The target is Ycf54 from the PX clade.

Target sequence: MIIKKSKLSNDEKFVAKYYFVAASNKFLLLSEPLEEILRERVQHYKRIKKPIDFWLLRSPAFLQSEQMKEFKDSLANDCCAIVSTQQSFIVWLKLRLNHVAKGEFFAPTLDIPKPLSFDAKS

Starting nanobody, numbered sequentially along the chain: QVQLQESGGGLVQAGGSLRLSCAASGSVDELFLADWDRQAPGKQRELVATISLGGRTNYADSVKGRFTISRDNAKNTVYLQMNSLKPEDTAVYYCNALVLLLGVKLEFYWGQGTQVTVSS

Here is the predicted structure of the unmutated complex.
Amino acid sequence: MIIKKSKLSNDEKFVAKYYFVAASNKFLLLSEPLEEILRERVQHYKRIKKPIDFWLLRSPAFLQSEQMKEFKDSLANDCCAIVSTQQSFIVWLKLRLNHVAKGEFFAPTLDIPKPLSFDAKS
Amino acid sequence: QVQLQESGGGLVQAGGSLRLSCAASGSVDELFLADWDRQAPGKQRELVATISLGGRTNYADSVKGRFTISRDNAKNTVYLQMNSLKPEDTAVYYCNALVLLLGVKLEFYWGQGTQVTVSS
Repeated sequence: MIIKKSKLSNDEKFVAKYYFVAASNKFLLLSEPLEEILRERVQHYKRIKKPIDFWLLRSPAFLQSEQMKEFKDSLANDCCAIVSTQQSFIVWLKLRLNHVAKGEFFAPTLDIPKPLSFDAKS
Repeated sequence: QVQLQESGGGLVQAGGSLRLSCAASGSVDELFLADWDRQAPGKQRELVATISLGGRTNYADSVKGRFTISRDNAKNTVYLQMNSLKPEDTAVYYCNALVLLLGVKLEFYWGQGTQVTVSS
């Protein structure tokens, strides 16, 4: 876990490094075994009382950031992401899943003020 | 607060049918992978059927061809259609699901169960 303290907007916040895999909803959710992987990990964290450090974003706002500009150009329009502060989990996911892209970002920053924000679906 | 609630259980004669429902309440954004499990008295809980968000299903061998799992994503509800019921299907049936909350949070819930009793 890497935490870097920085001053961000009106509040001091700790900056962390986030890792992710991203793909279209069709490839990630409908044709891959991701749901069982996530279920097992949620159940495991619950058993060992570990705070959740992974999340599913159905329209991740961080992909619209300047940090992600070149990354986004290689992705489909309707993307979701699995985000975690644990690099090993994301590396493992990349090896297990087809048609996913792997990346990383730092947040909170002015460019990505809320690492887990998403666009609401209409 | 999210709850999974099973319904549709009851007493039925062998050869009959029942349809179980599992509805998610509260502010659930999405129901993902969901299962029906069952537990007969004195026995271990066993998987009956599973359904993914996209509709991929799997069944225990003991129920293949007789039971059908399905889902209605608009209602955050999962169903188990049970046909050609046998006395050995007698059990408490539990649903469970991986859910998405608050747009990002993954949680896992069990329902409280519904009794199915099949008389000979």

All structures here are models, and every effect on binding is a computed prediction rather than a measurement.

The first candidate is Phe108Gln in the binder's CDR3, where the phenylalanine rests against Arg39 and Gln43 on a target helix. The variant is predicted to associate more readily than the starting design and becomes the running best. Glutamine keeps only the Arg39 contact, and binder Leu106 loses target Phe54. These losses do not explain the gain, although the site may prefer a flexible side chain to a bulky ring.

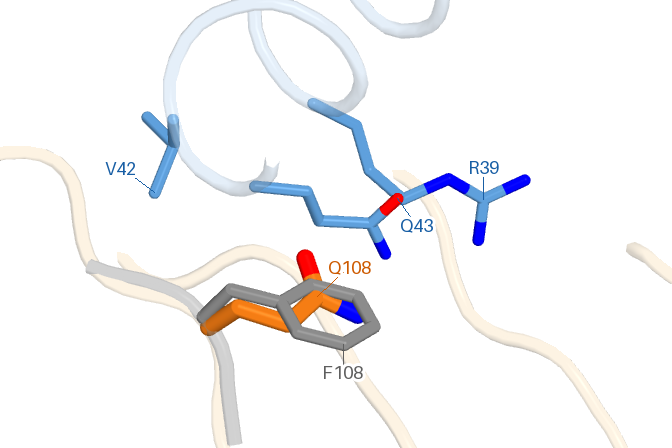
Phe108Gln beside target Arg39, Val42 and Gln43, with the old side chain in gray, the new one in orange and target residues in blue. Dashes in these pictures mark polar contacts in a single prediction; some don't hold up in repeat predictions, and the text doesn't count them.

Ser52Ile + Leu53Ile alters CDR2, where the serine grazes target Glu35 and the leucine backbone hydrogen-bonds to it. Against the running best, predicted binding is judged far worse. No reliable bound arrangement emerges. Adjacent β-branched side chains may distort the loop, but this candidate cannot separate the two swaps.

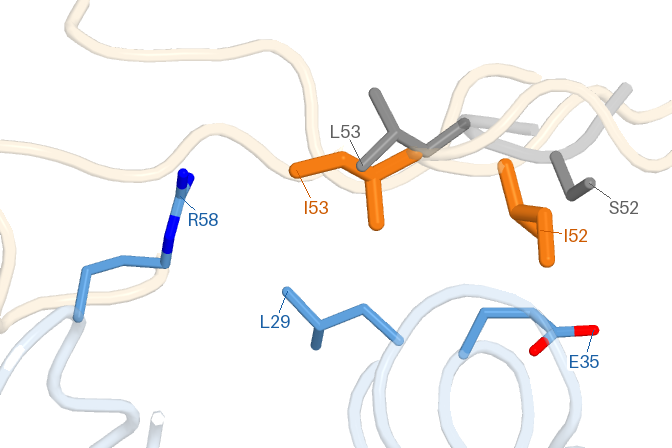
Ser52Ile + Leu53Ile with target Leu29, Glu35 and Arg58.

Leu100Asn + Leu102Ile changes two CDR3 leucines, the first lightly touching target Leu56 and Arg58, the second target Phe118. The complex is predicted to be much less tight than that of the running best, and its geometry is uncertain. A polar amide may be unwelcome near Leu56, or branching at 102 may disturb the loop.

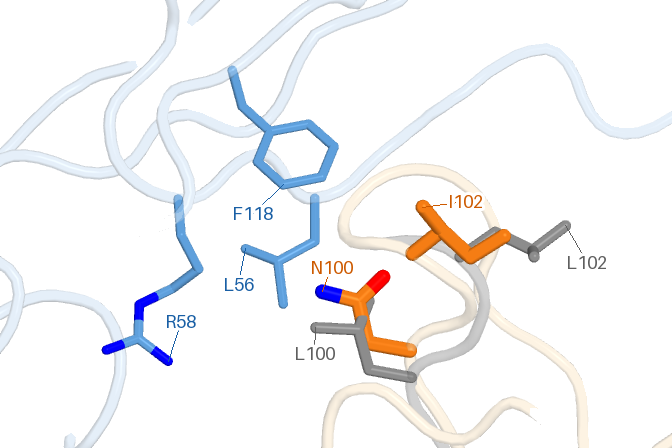
Leu100Asn + Leu102Ile with target Leu56, Arg58 and Phe118.

Val104Gly + Gln108Leu also lies in CDR3. The valine contacts target Trp55, Leu57 and Phe118 and forms a backbone-to-backbone hydrogen bond with target Leu56, while the glutamine meets target Arg39. The variant is expected to associate more readily than the running best, and both swaps are carried forward. Gly104 gives up the side-chain contacts but keeps the hydrogen bond, and Leu108 spans target Arg39, Val42 and Gln43. Binder Asp29 gains a salt bridge to target Arg58 and binder Phe32 reaches target Leu29, while binder Leu106 leaves target Leu56. Better nonpolar cover of the helix, a more adaptable loop, or both could account for the gain.

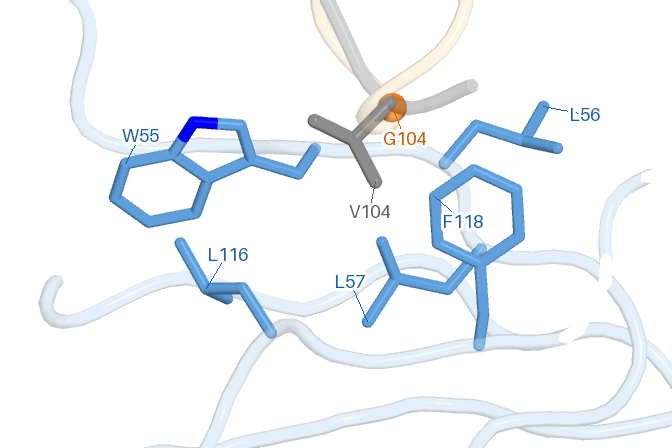
Val104Gly with target Trp55, Leu56, Leu57, Leu116 and Phe118.

Leu53Asn replaces a CDR2 leucine that lies against target Leu29 and Leu30 and hydrogen-bonds through its backbone to target Glu35. Its computed binding is far worse than that of the running best, and the model cannot place the binder with confidence. Asparagine is similar in size but polar, which suggests that the target's leucine pair needs a hydrophobic partner.

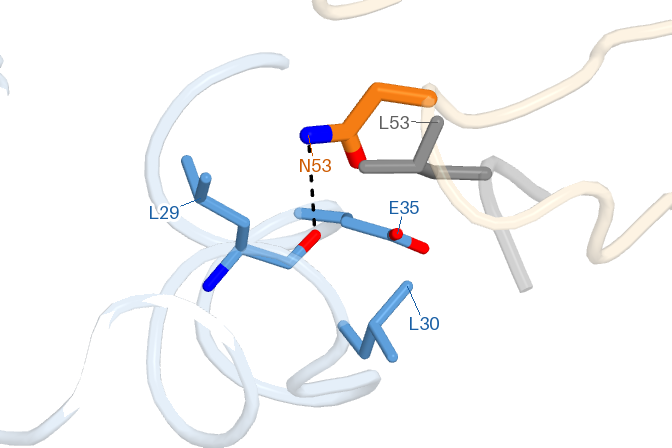
Leu53Asn with target Leu29, Leu30 and Glu35.

Leu53Pro + Leu106Gly changes the same CDR2 leucine together with a CDR3 leucine that contacts target Leu38 and Phe54. The complex is predicted to hold much less tightly than the running best, with no dependable pose. Proline lacks the backbone NH that probably bonds to target Glu35, and glycine leaves a nonpolar patch uncovered. Either could be enough.

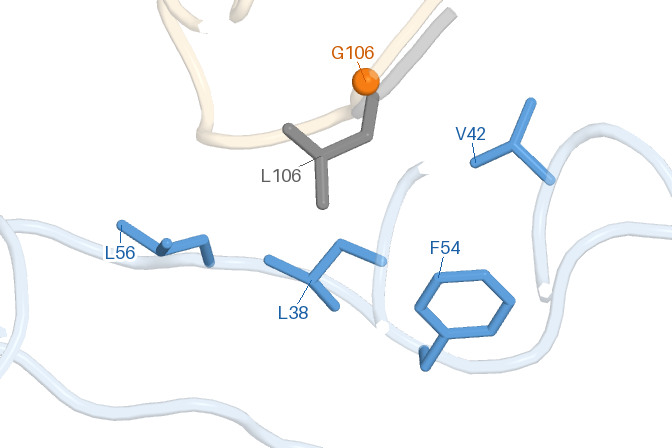
Leu106Gly, laid onto the running best's pose, with target Leu38, Val42, Phe54 and Leu56.

Gly54Ser + Leu106Pro pairs a CDR2 swap, at a glycine skimming target Leu30 and Glu35, with another replacement of the leucine facing target Leu38 and Phe54. The variant is predicted to associate about as readily as the running best, which stays in place. Ser54 settles against target Leu30, Pro106 meets target Val42 and Phe54, and binder Lys105 reaches target Ile52. Several CDR1 and CDR2 interactions lapse, including a hydrogen bond from binder Ser52 to target Glu32. Proline's nonpolar ring may substitute adequately for leucine.

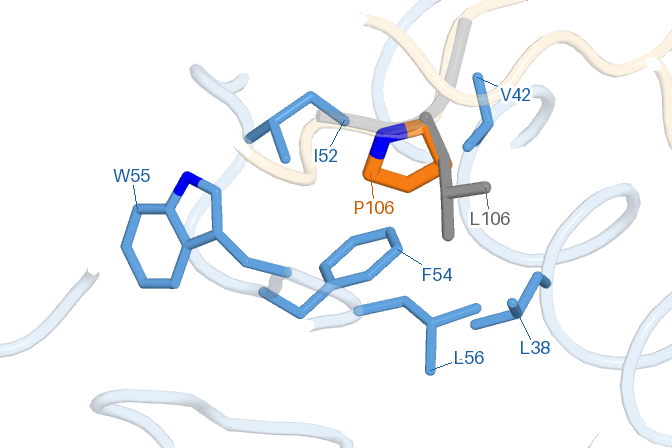
Leu106Pro with target Leu38, Val42, Ile52, Phe54 and Leu56.

Glu107Ile removes a CDR3 charge from a residue that only brushes target Val42. Scored against the running best, its modelled binding is far worse, and no credible complex forms. So slight a contact does not explain the loss. The acid may matter for the loop's conformation, its solvation or longer-range electrostatics.

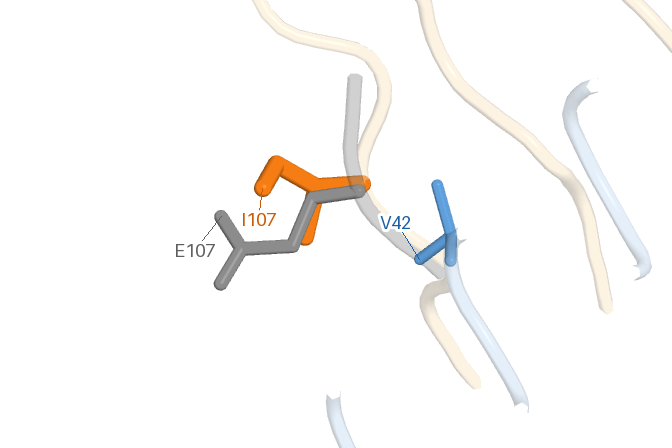
Glu107Ile, laid onto the running best's pose, beside target Val42.

Ser52Ile is next made alone, at a CDR2 serine that now contacts and hydrogen-bonds to target Glu32. The predicted complex is much weaker than the running best and has no well-defined geometry. This swap could therefore suffice to explain the result of Ser52Ile + Leu53Ile. Because Gly54Ser + Leu106Pro loses the same hydrogen bond at no evident cost, the likelier problem is a branched, purely nonpolar side chain among acidic target residues.

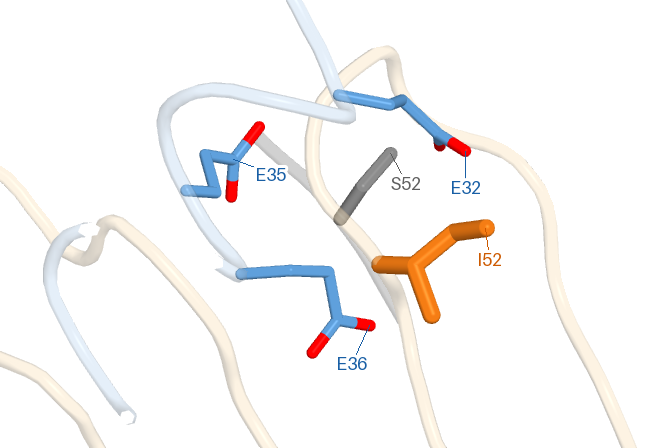
Ser52Ile, laid onto the running best's pose, with target Glu32, Glu35 and Glu36.

Asp35Glu + Gly104Trp lengthens the CDR1 acid that forms a salt bridge with target Arg39 and enlarges the CDR3 glycine bonded to the backbone of target Leu56. The variant is expected to associate far less readily than the running best. The salt bridge survives, binder Asn96 adds a hydrogen bond to Arg39, and Trp104 lies against target Trp55, Leu57 and Leu116. However, the backbone bond to Leu56 disappears, as do the contacts of binder Asp29 with target Arg58 and binder Phe32 with target Leu29. Tryptophan may push the loop off the target strand, though the longer acid could also contribute.

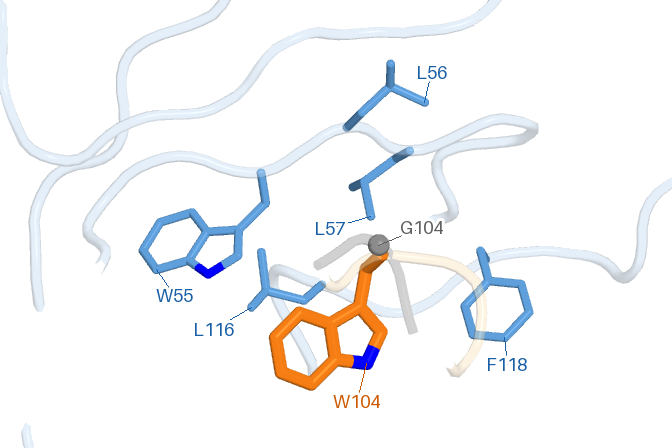
Gly104Trp with target Trp55, Leu56, Leu57, Leu116 and Phe118.

Leu33Gln + Leu106Gln replaces two leucines. The one in CDR1 contacts target Glu36 and Arg39 and bonds through its backbone to target Glu35, while the one in CDR3 meets target Leu38 and Phe54. Predicted binding is judged far worse than that of the running best, and the binder's placement is unresolved. Burying polar amides at these sites is probably costly, but the share of each is unknown.

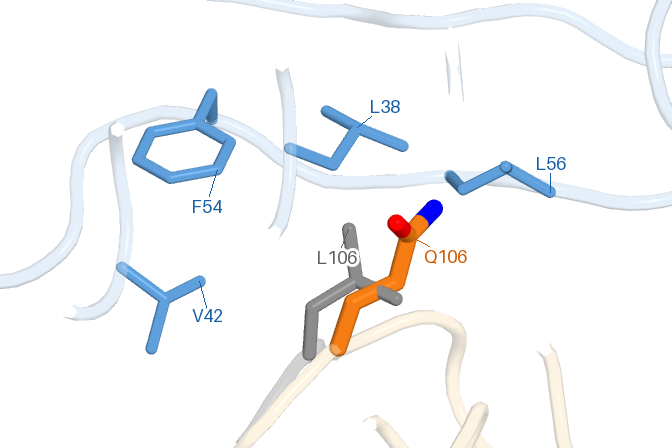
Leu106Gln, laid onto the running best's pose, with target Leu38, Val42, Phe54 and Leu56.

Glu107Asp shortens the CDR3 acid at the edge of target Val42. The complex is computed to be about as tight as the running best, and the swap is not retained. Asp107 forms a salt bridge with target Lys46, while binder Ser52 loses target Glu32 and binder Leu106 loses target Phe54. Taken with Glu107Ile, this suggests that a negative or polar group matters more here than its length.

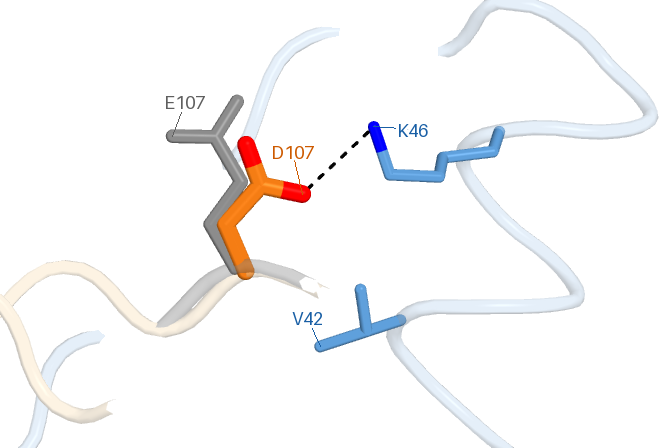
Glu107Asp with target Val42 and Lys46.

Asp29Leu + Phe32Leu alters CDR1, where the aspartate forms a salt bridge with target Arg58 and the phenylalanine contacts target Leu29, Glu35 and Leu56. The variant is predicted to associate more readily than the running best and takes its place. Binder Leu29 now meets target Phe118, and binder Leu32 keeps only Glu35. Binder Arg56 shifts from target Glu32 to a salt bridge with target Glu36, binder Ser52 also leaves Glu32, and binder Leu106 regains target Leu56. The new hydrophobic contact may outweigh the lost ion pair, or the smaller residue at 32 may let the loops settle.

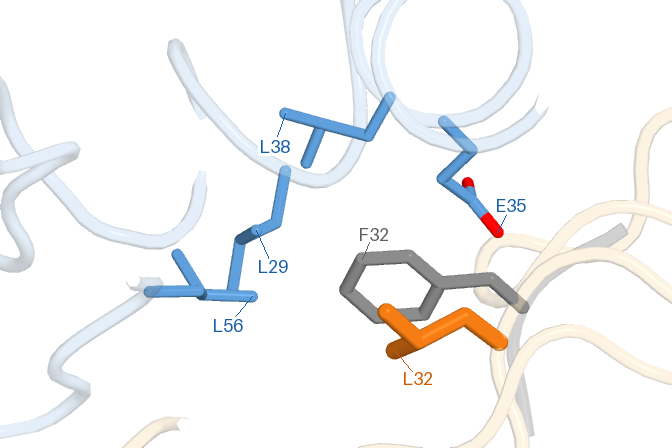
Phe32Leu with target Leu29, Glu35, Leu38 and Leu56.

Leu108Val trims the CDR3 side chain lying across target Arg39, Val42 and Gln43. Its predicted binding is judged roughly equivalent, so the running best stands. Valine keeps Arg39 and Val42 but falls short of Gln43, and binder Leu98 loses target Leu38. A smaller aliphatic group apparently covers enough of the helix.

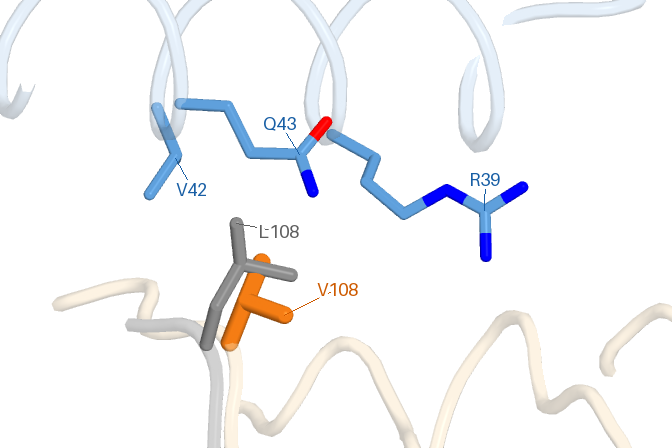
Leu108Val with target Arg39, Val42 and Gln43.

Leu33Met changes the CDR1 residue that sits against target Glu35, Glu36 and Arg39 and hydrogen-bonds to Glu35 through its backbone. The modelled complex is about as tight as the running best, which is kept. Methionine preserves all these interactions, probably because it too is long and nonpolar. Binder Arg56 switches its salt bridge to target Glu32, while binder Leu32 and Leu106 lose target Glu35 and Phe54, respectively.

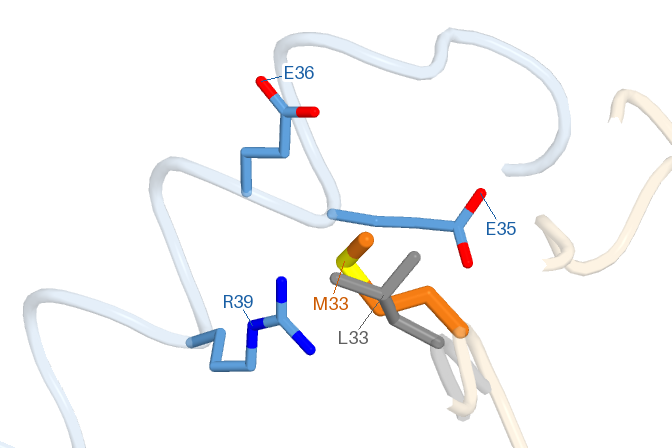
Leu33Met with target Glu35, Glu36 and Arg39.

Leu33Val + Leu98Arg changes that same helix-facing leucine along with a CDR3 leucine resting on target Leu38 and Arg39. The variant is expected to associate much less readily than the running best, and no trustworthy pose is found. Arginine would bring positive charge close to Arg39, and valine may be too short or too branched for position 33. Neither effect is isolated.

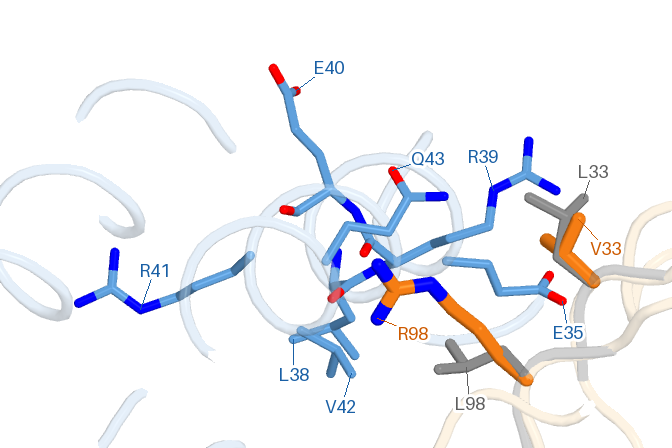
Leu33Val + Leu98Arg, laid onto the running best's pose, with the target segment including Glu35, Leu38, Arg39, Val42 and Gln43.

Leu29Phe enlarges the binder's CDR1 residue that contacts target Phe118. Its computed binding is judged comparable to that of the running best, and it is not carried forward. The ring keeps Phe118 and also reaches target Arg58 and Ala120. This site seems to have room for either hydrophobic residue without rewarding the extra contact.

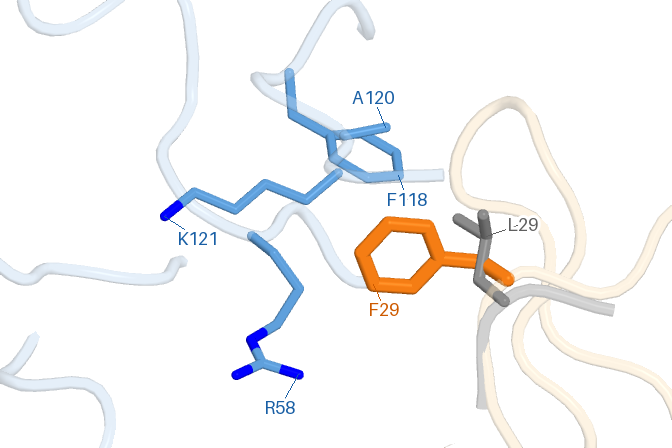
Binder Leu29Phe with target Arg58, Phe118, Ala120 and Lys121.

Ser52His + Leu108Ile changes the CDR2 serine, now just grazing target Glu35, and the CDR3 leucine over target Arg39, Val42 and Gln43. The complex is predicted to bind about as tightly as the running best, which is unchanged. His52 rests against Glu35, and Ile108 keeps the leucine's partners. Binder Glu107 gains a salt bridge with target Lys46, while binder Arg56 loses its bridge to target Glu36 and binder Leu106 loses target Phe54. Tolerance of histidine suggests that isoleucine's drawback at 52 is branching or hydrophobicity rather than size alone.

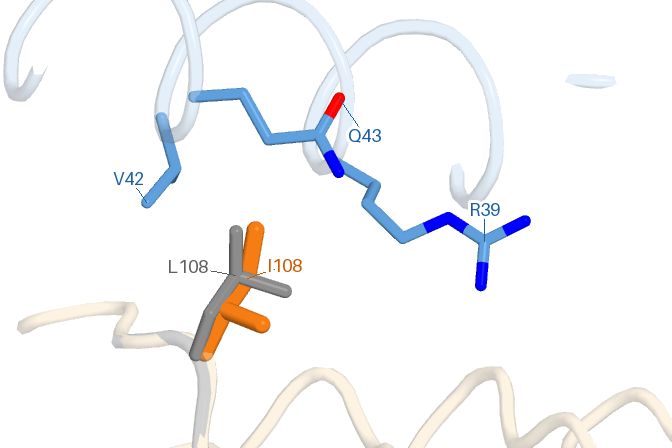
Leu108Ile with target Arg39, Val42 and Gln43.

The best design overall is the Asp29Leu + Phe32Leu candidate, which also carries Val104Gly and Phe108Leu relative to the start. It is predicted to bind far better than the starting nanobody, with a confidently modelled interface.

Final sequence: QVQLQESGGGLVQAGGSLRLSCAASGSVLELLLADWDRQAPGKQRELVATISLGGRTNYADSVKGRFTISRDNAKNTVYLQMNSLKPEDTAVYYCNALVLLLGGKLELYWGQGTQVTVSS

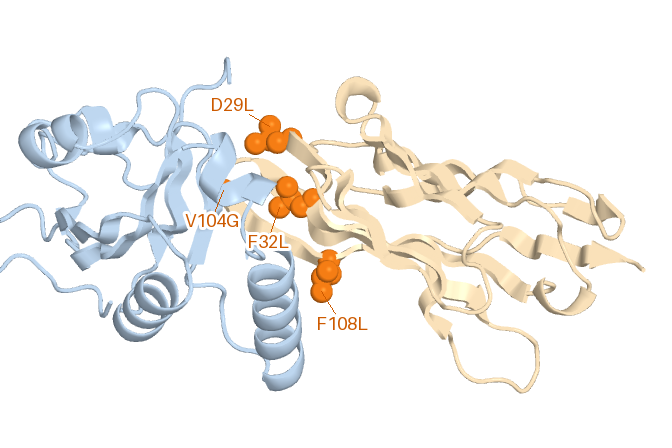
The whole final complex, with the target in pale blue, the binder in pale orange and side chains that differ from the start as orange spheres.

For this target, the predictions favor a binder that covers the helix around Glu35 to Gln43 with aliphatic side chains while bonding to the backbone of the strand at Leu56. On the binder, they favor leucine at 53 against target Leu29 and Leu30, leucine or methionine at 33, and leucine, isoleucine or valine at 108. Leucines at 98, 100 and 106 complete the nonpolar surface, although their importance is inferred only from paired swaps, and proline is tolerated at 106 alongside Ser54. Binder position 29 accepts leucine or phenylalanine against target Phe118, and the best design has leucine at 32.

The favored polar interactions are backbone hydrogen bonds from binder 33 and 53 to target Glu35 and from binder Gly104 to target Leu56. Salt bridges link binder Glu30, Asp35 and Arg56 to target Arg58, Arg39 and Glu36, respectively. Binder 107 is best left acidic, and 52 polar.

The predictions disfavor isoleucine at binder 52 or 107 and asparagine at 53. Less certainly, because these swaps come only in pairs, they disfavor polar or charged replacements for the other central leucines, valine at 33, proline at 53, glycine at 106 and tryptophan at 104. Added contacts alone do not improve predicted binding, and appear a poor trade for the backbone bond to the target strand.